Mutating an antibody Fv against a DUF5655 domain-containing protein

The starting design is an antibody Fv, with a heavy chain (HC) and a light chain (LC), modelled against a DUF5655 domain-containing protein from Methanomassiliicoccales.

Starting design: VH: QVQLQQSGAELMKPGASVKISCKSTGYIYNDFLFEWIKQRPGHGLEWIGEILHGDGKTNYNEKFKGKATFTADTSSNTAYMQLSSLTFEDSAVYYCARSERVPPPLKLDYWGQGTSVTVSS VL: DIVMTQSPSSLSASLGGRVTITCKASQDIKGYLGWYQHRPGKGPRLLIHYGSTLQPGIPSRFSGGGSGRDYSFNISNLEPEDIATYYCLQLYGLNTFGGGTKLEIK

Target: MITAKDLFAGDELAGRTFRALMDKVRSIYPDTDFEVVRELVVFSTIDRPFLWVWAPARGNTTYGDCPLVISFGLCYKVPPCRYTRIVQSSDDRWIYHIGIPGPDGICDTLLTMISKAYEDKSEDCD

Predicted complex (target, then binder):
């Protein structure tokens, strides 16, 4: 079993970035739990995952030099920004993959998107 | 359009080694996993293992450690599986498949056409 | 590690009928399960991912459900092209296929 510490142990910037992300998410959503699945850190509400955190492969130019990527689903599509890959998963749902450049890269806009992903229930969008 | 093209059928003798290729055409993205699957005649599908295309990280089904070895060539978008010390039980069709490493959705959405390996005296 | 017990191993059904195939995991796999079709002479193809989500281009007569350790797969309005072997695949741990279900149309 791999812990989040083990997953990022060889990359100091990834570890610091994950710590900052975890601290911000848990300060807002204290009922959030996480586990490591297939080298992904999966944040869940009671029984529903909403946020995935992972390190991109070396050479993945989509995310530049970002040490971490976060992934989540939203019921709406927004214009892509730097270090973003968007995959439509159904007619009305989009999966966002967003590179996080460091501990300081966790801005209010990003936290707002995470909040929307957290608030989505098993019910359909719109 | 993503397509996975595998190398052709192989007729091999016991004790030899064989290397099967799986070339991905279309969109390039280094966080795809190439999956390898075995099907013996009259048997079901069996997962052999996977390789992360961009950095070569591998995971093997314990049953195939020592039998299968994965490599990848990112410049040609090609993954390889070598089977060593072939026996009659290695006679099978071998598939490659591609998956996104990150849910949702975690799935094997593209498959190669299969490579038949026949081991006979 | 994670064992997938797929049932039944074979079944026979009539055109226009309905069949159900189940997979039980040896542990909670959190919905990380897909259903695959393997028709004779063709490569496998994905039908359903993440337990219940229909892959684009797959007819809606295919469906999936379940959670935790227990998953089901249904085909309604059976057609001749549905003659195939069907597999579940868990992707929560290192990948493991179910034993397969051979479907015949009588």
């Amino acid at each position: 079993m791999i812990t989040a510490k083990d997953l990022f142990a060889g990359d100091e910037l990834a570890g610091r970035t994950f710590r900052a992300l975890m601290d911000k998410v848990r300060s807002i959503y204290p009922d959030t739990d996480f586990e490591v699945v297939r080298e992904l850190v999966v944040f869940s509400t009671i029984d529903r995952p909403f946020l995935w955190v992972w390190a991109p492969a070396r050479g993945n130019t989509t995310y530049g030099d970002c040490p971490l990527v976060i992934s989540f689903g939203l019921c709406y599509k927004v214009p892509p920004c730097r270090y973003t890959r968007i995959v439509q998963s159904s007619d009305d749902r989009w999966i966002y993959h967003i590179g996080i450049p460091g501990p300081d890269g966790i801005c209010d806009t990003l936290l707002t998107m995470i909040s929307k992903a957290y608030e989505d229930k098993s019910e359909d969008c719109d | 359009q993503v397509q996975l093209q595998q190398s052709g059928a192989e007729l091999m003798k016991p004790g030899a080694s064989v290397k099967i290729s799986c070339k991905s055409t279309g969109y390039i993205y280094n966080d795809f996993l190439f999956e390898w699957i075995k099907q013996r005649p009259g048997h079901g599908l069996e997962w052999i293992g996977e390789i992360l295309h961009g950095d070569g990280k591998t995971n093997y089904n314990e049953k195939f450690k020592g039998k299968a070895t994965f490599t990848a060539d990112t410049s040609s978008n090609t993954a390889y599986m070598q089977l060593s010390s072939l026996t009659f039980e290695d006679s099978a069709v071998y598939y490659c498949a591609r998956s996104e490493r990150v849910p949702p959705p975690l799935k094997l959405d593209y498959w190669g056409q299969g490579t038949s390996v026949t081991v006979s005296s | 590690d994670i064992v997938m017990t797929q049932s039944p191993s074979s079944l026979s059904a009539s055109l226009g009928g309905r069949v159900t195939i189940t997979c039980k995991a040896s542990q909670d796999i959190k919905g990380y399960l897909g259903w695959y079709q393997h028709r004779p002479g063709k490569g496998p193809r994905l039908l359903i991912h993440y337990g219940s989500t229909l892959q684009p281009g797959i007819p809606s007569r295919f469906s999936g459900g379940g959670s935790g350790r227990d998953y089901s797969f249904n085909i309604s309005n059976l057609e001749p092209e549905d003659i195939a072997t069907y597999y579940c695949l868990q992707l929560y741990g290192l990948n493991t296929f179910g034993g397969g279900t051979k479907l015949e149309i009588k």

Numbering runs sequentially along each chain, and residues without HC or LC belong to the target. HC CDR-H1 lies along the target loop from A55 to Y63, while CDR-H3 rests on strand residues including W52 and W54. CDR-H2 forms salt bridges with R38 and E39, and the LC loops meet E35, V37, R38 and W52. All structures and effects come from computation, not from experiment.

Q: Round 1 pairs HC G54→S in CDR-H2 with HC P103→R in CDR-H3. The glycine grazes A57 and R58, and the proline has no steady contact. What happens?

A: The pair is predicted to be very harmful. HC S54 only brushes A57, HC R103 finds no steady partner, and CDR-H1 loses hydrogen bonds to the backbone of A57 and G59. Either mutation could be responsible, and neither is kept.

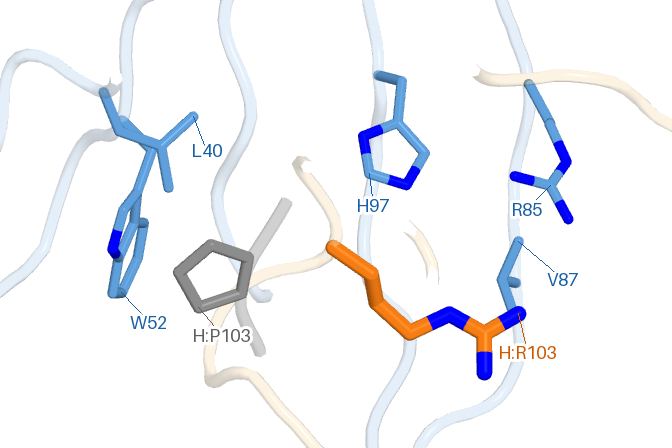
HC P103→R, with the old side chain gray, the new one orange, and target L40, W52, R85, V87 and H97 blue. These views use one predicted model apiece and draw its polar contacts as dashes; the discussion ignores those that don't recur across predictions.

Q: In CDR-H1, HC Y29 packs against Y63 and R85 and hydrogen-bonds to Y63. What does round 2's HC Y29→F do?

A: It is predicted to be harmless but no improvement, so tyrosine stays. Phenylalanine lacks the hydroxyl yet still lies against Y63 and R85, and adds T62. The ring probably matters more than the hydrogen bond.

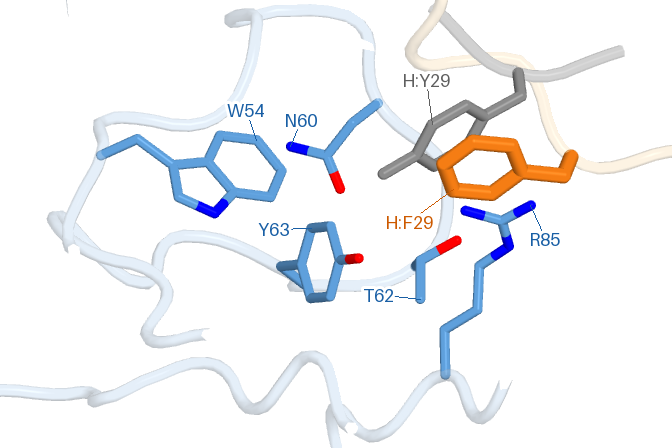
HC Y29→F with target W54, N60, T62, Y63 and R85.

Q: Round 3 tries HC D31→E. This CDR-H1 aspartate touches W54, P56 and A57, and hydrogen-bonds to N60 and the A57 backbone. How does a longer acid fare?

A: It is predicted to be helpful and enters the working design. Glutamate keeps both hydrogen bonds and the packing on W54 and A57, though not P56. Its extra methylene may ease the reach to the loop, but the contacts show no clear gain.

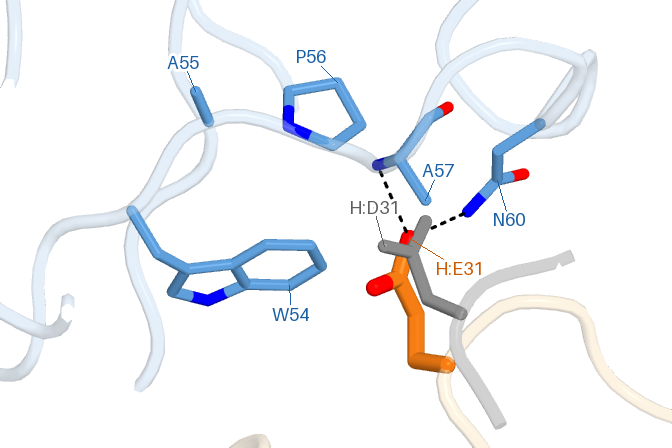
HC D31→E with target W54, A55, P56, A57 and N60.

Q: HC R101, in CDR-H3, hydrogen-bonds to the backbone of A55. What follows from HC R101→P in round 4?

A: The mutation is predicted to be harmful and is dropped. Proline has no steady contact, the pose shifts, and hydrogen bonds to Y63, N60 and E35 disappear. Proline cannot donate a hydrogen bond and constrains the backbone, so it may both release and reshape the loop.

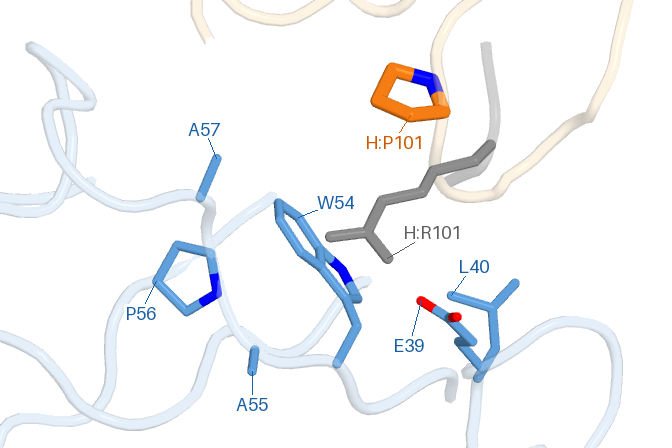
HC R101→P with target E39, L40, W54, A55, P56 and A57.

Q: Round 5 makes LC Y92→W in CDR-L3, where tyrosine hydrogen-bonds to E35 and leans on V37. What is the effect?

A: Tryptophan is predicted to be helpful and is carried forward. It covers V37, V42 and P49, a nonpolar patch that plausibly suits the larger ring. That appears to outweigh losing the E35 hydrogen bond and the salt bridge from HC K57 to E39.

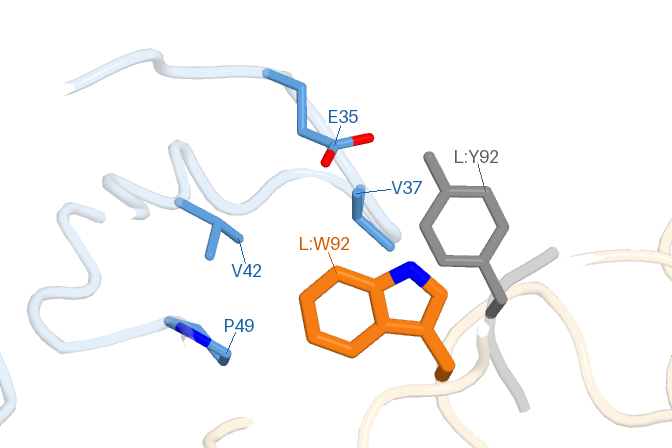
LC Y92→W with target E35, V37, V42 and P49.

Q: Round 6 combines HC F32→L, at a CDR-H1 position without steady contact, and HC R101→P, at the residue bonded to A55. How do they fare?

A: Together they are predicted to be very harmful, and both are discarded. The Fv shifts, HC P101 meets V87, and HC L32 makes no steady contact. CDR-H1 loses contacts with N60, Y63 and R85. Round 4 makes proline a suspect, but leucine's share is unknown.

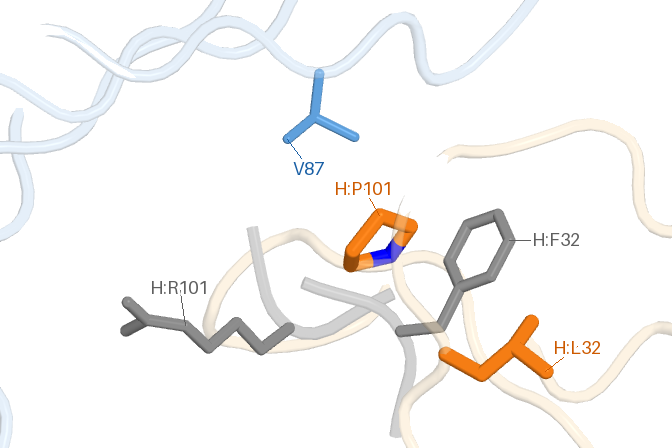
HC R101→P and HC F32→L with target V87, the old binder laid onto the new pose.

Q: In the working design, HC P103 now rests against L40 and W52. What does HC P103→S do in round 7?

A: Serine is predicted to be harmless, with no gain, and is not adopted. It has no steady contact, but neighboring HC V102 picks up L40, which may compensate.

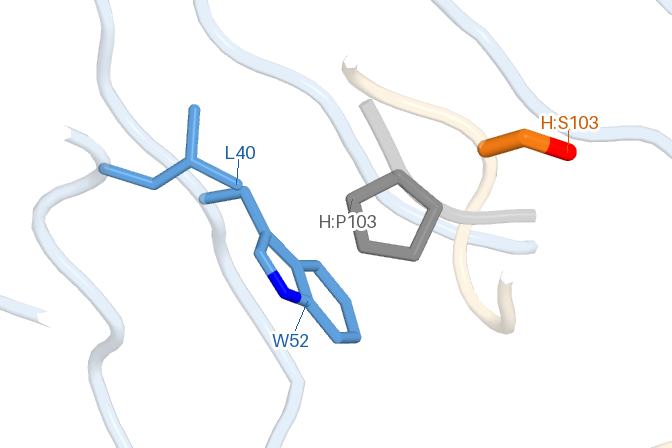
HC P103→S with target L40 and W52.

Q: Round 8 joins HC I28→T and LC W92→Y. The CDR-H1 isoleucine has no steady contact, while the tryptophan covers V37, V42 and P49. What results?

A: This combination is predicted to be very harmful and is set aside. HC T28 hydrogen-bonds to T61 through its backbone, and LC Y92 bonds to E35 but leaves the nonpolar patch. Given round 5, lost packing probably contributes, though threonine's effect is not isolated.

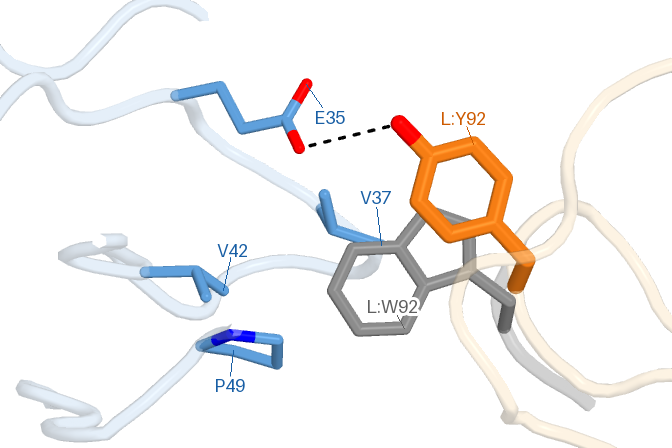
LC W92→Y with target E35, V37, V42 and P49.

Q: Round 9 applies HC R101→P alone, replacing the A55 backbone's partner with LC W92 now present. What is the outcome?

A: A very harmful effect is predicted, so arginine remains. Proline makes no steady contact, and CDR-H1 loses contacts with A57, N60 and Y63. The arginine may help seat that neighboring loop.

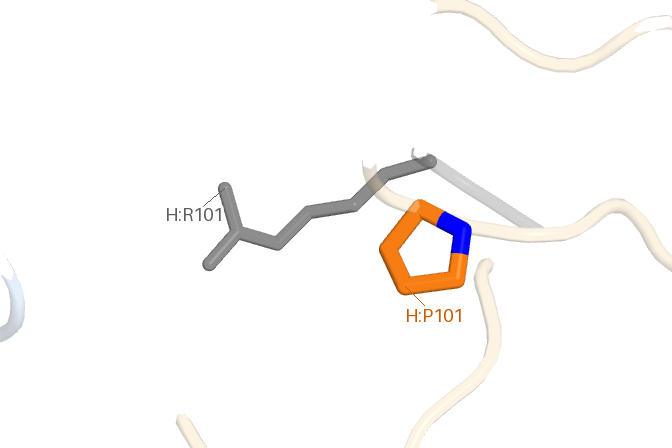
HC R101→P, with the old binder laid onto the new pose and no target residue near enough to draw.

Q: Round 10 makes HC P103→S and HC L106→R, both in CDR-H3. The proline touches L40 and W52, and the leucine has no steady contact. What do they do together?

A: They are predicted to be helpful, and both join the working design. HC S103 has no steady contact, while HC R106 packs against R38 despite their like charges. LC K30 gains a salt bridge to E35, and LC Y32 a hydrogen bond to W52. Serine alone was neutral, which points to arginine or the pairing. The LC may sit better, since the charges do not explain the gain.

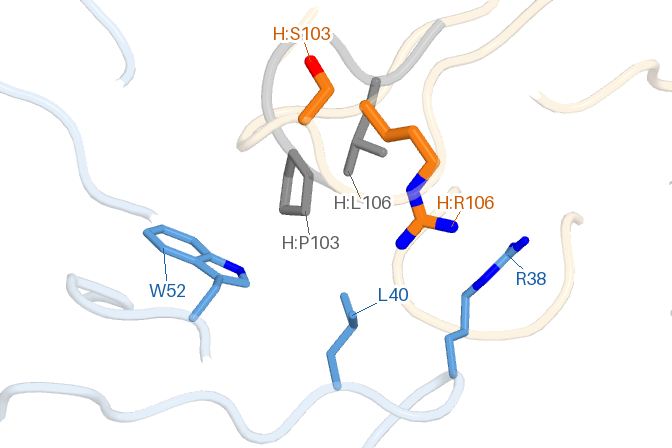
HC P103→S and HC L106→R with target R38, L40 and W52.

Q: HC V102, in CDR-H3, lies against W54. What comes of HC V102→G in round 11?

A: Glycine is predicted to be harmful, so valine stays. The glycine backbone hydrogen-bonds to S71 and H97, but the W54 packing goes and HC P104 leaves I95. The new bonds apparently cannot repay the lost nonpolar contact and added flexibility.

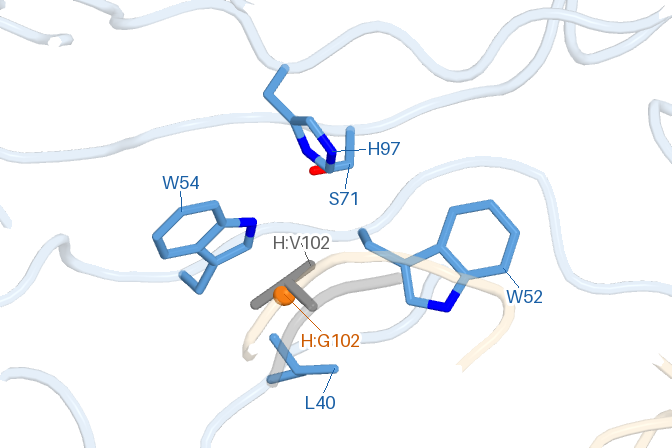
HC V102→G with target L40, W52, W54, S71 and H97.

Q: Round 12 couples HC R101→P with LC L91→Y. The arginine bonds to A55, and the CDR-L3 leucine grazes R38. What happens?

A: The prediction is very harmful, and neither is retained. The pose moves, proline lacks a steady partner, and tyrosine only skims R38. CDR-H1 loses contacts with A57, N60 and Y63, as in round 9, so proline may suffice to explain the result.

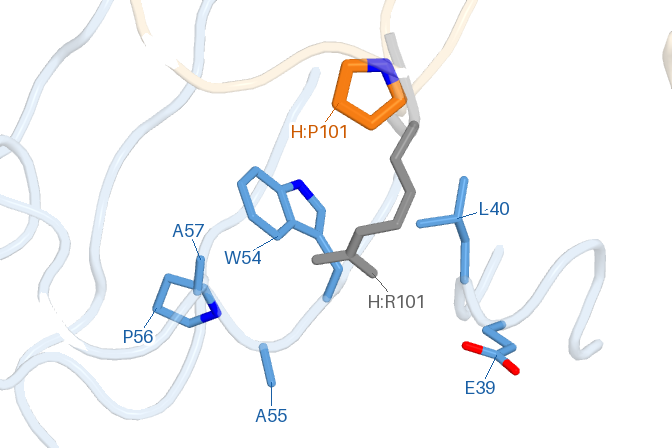
HC R101→P with target E39, L40, W54, A55, P56 and A57.

Q: Round 13 tests HC R101→P by itself, now alongside HC S103 and HC R106. With arginine still bonded to A55 beforehand, what is the effect?

A: It is predicted to be very harmful and is rejected. In a shifted pose, the proline backbone bonds to R38 and HC E31 pairs with R85, but CDR-H1 again loses contacts with A57, N60 and Y63. The new contacts seem a poor substitute for the original seating.

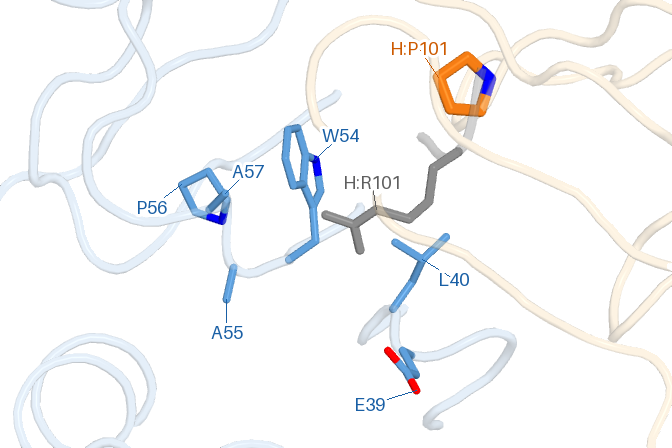
HC R101→P with target E39, L40, W54, A55, P56 and A57.

Q: Round 14 makes LC W92→Y alone. Tryptophan now touches E35, V37, V42 and P49. How does tyrosine compare?

A: It is predicted to be harmful, and tryptophan stays. Tyrosine bonds to E35 and keeps V37, but V42 and P49 are uncovered. As in round 5, broad packing seems worth more than that hydrogen bond.

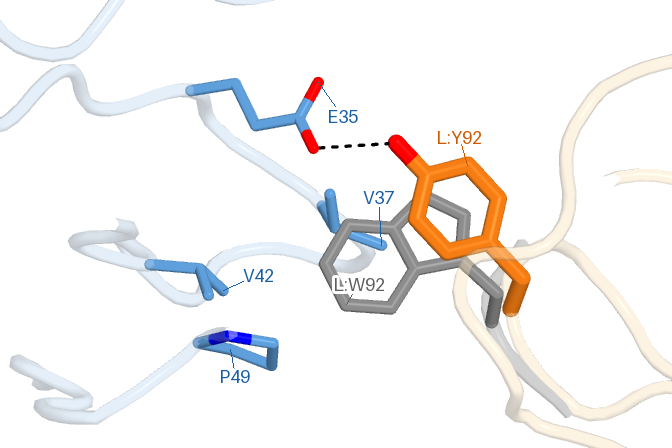
LC W92→Y with target E35, V37, V42 and P49.

The best design carries HC D31→E, HC P103→S, HC L106→R and LC Y92→W. It is predicted to be far better than the start, with a confidently modelled interface.

Final design: VH: QVQLQQSGAELMKPGASVKISCKSTGYIYNEFLFEWIKQRPGHGLEWIGEILHGDGKTNYNEKFKGKATFTADTSSNTAYMQLSSLTFEDSAVYYCARSERVSPPRKLDYWGQGTSVTVSS VL: DIVMTQSPSSLSASLGGRVTITCKASQDIKGYLGWYQHRPGKGPRLLIHYGSTLQPGIPSRFSGGGSGRDYSFNISNLEPEDIATYYCLQLWGLNTFGGGTKLEIK

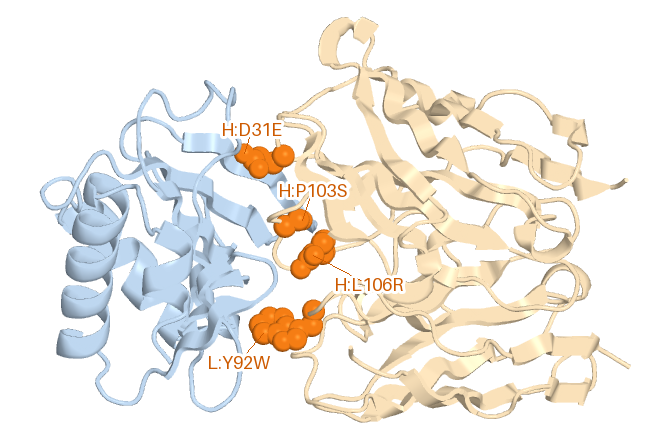
The whole final complex, with the target pale blue, the binder pale orange and side chains that differ from the start as orange spheres.

For this target, the predictions favor a large aromatic at LC 92 over V37, V42 and P49, a nonpolar side chain at HC 102 against W54, and arginine at HC 101 bonding to the A55 backbone. In CDR-H1 they favor glutamate at HC 31, reaching A57 and N60, and accept either tyrosine or phenylalanine at HC 29. HC 103 tolerates serine, which is favored together with arginine at HC 106.

The modelled interface also retains salt bridges from HC E50 to R38, HC K57 to E39, HC E100 to R85 and LC K30 to E35, plus HC P104 against W52 and I95, though none of these binder residues is tested by mutation. The predictions argue against proline at HC 101, glycine at HC 102, tyrosine at LC 92, and serine at HC 54 combined with arginine at HC 103.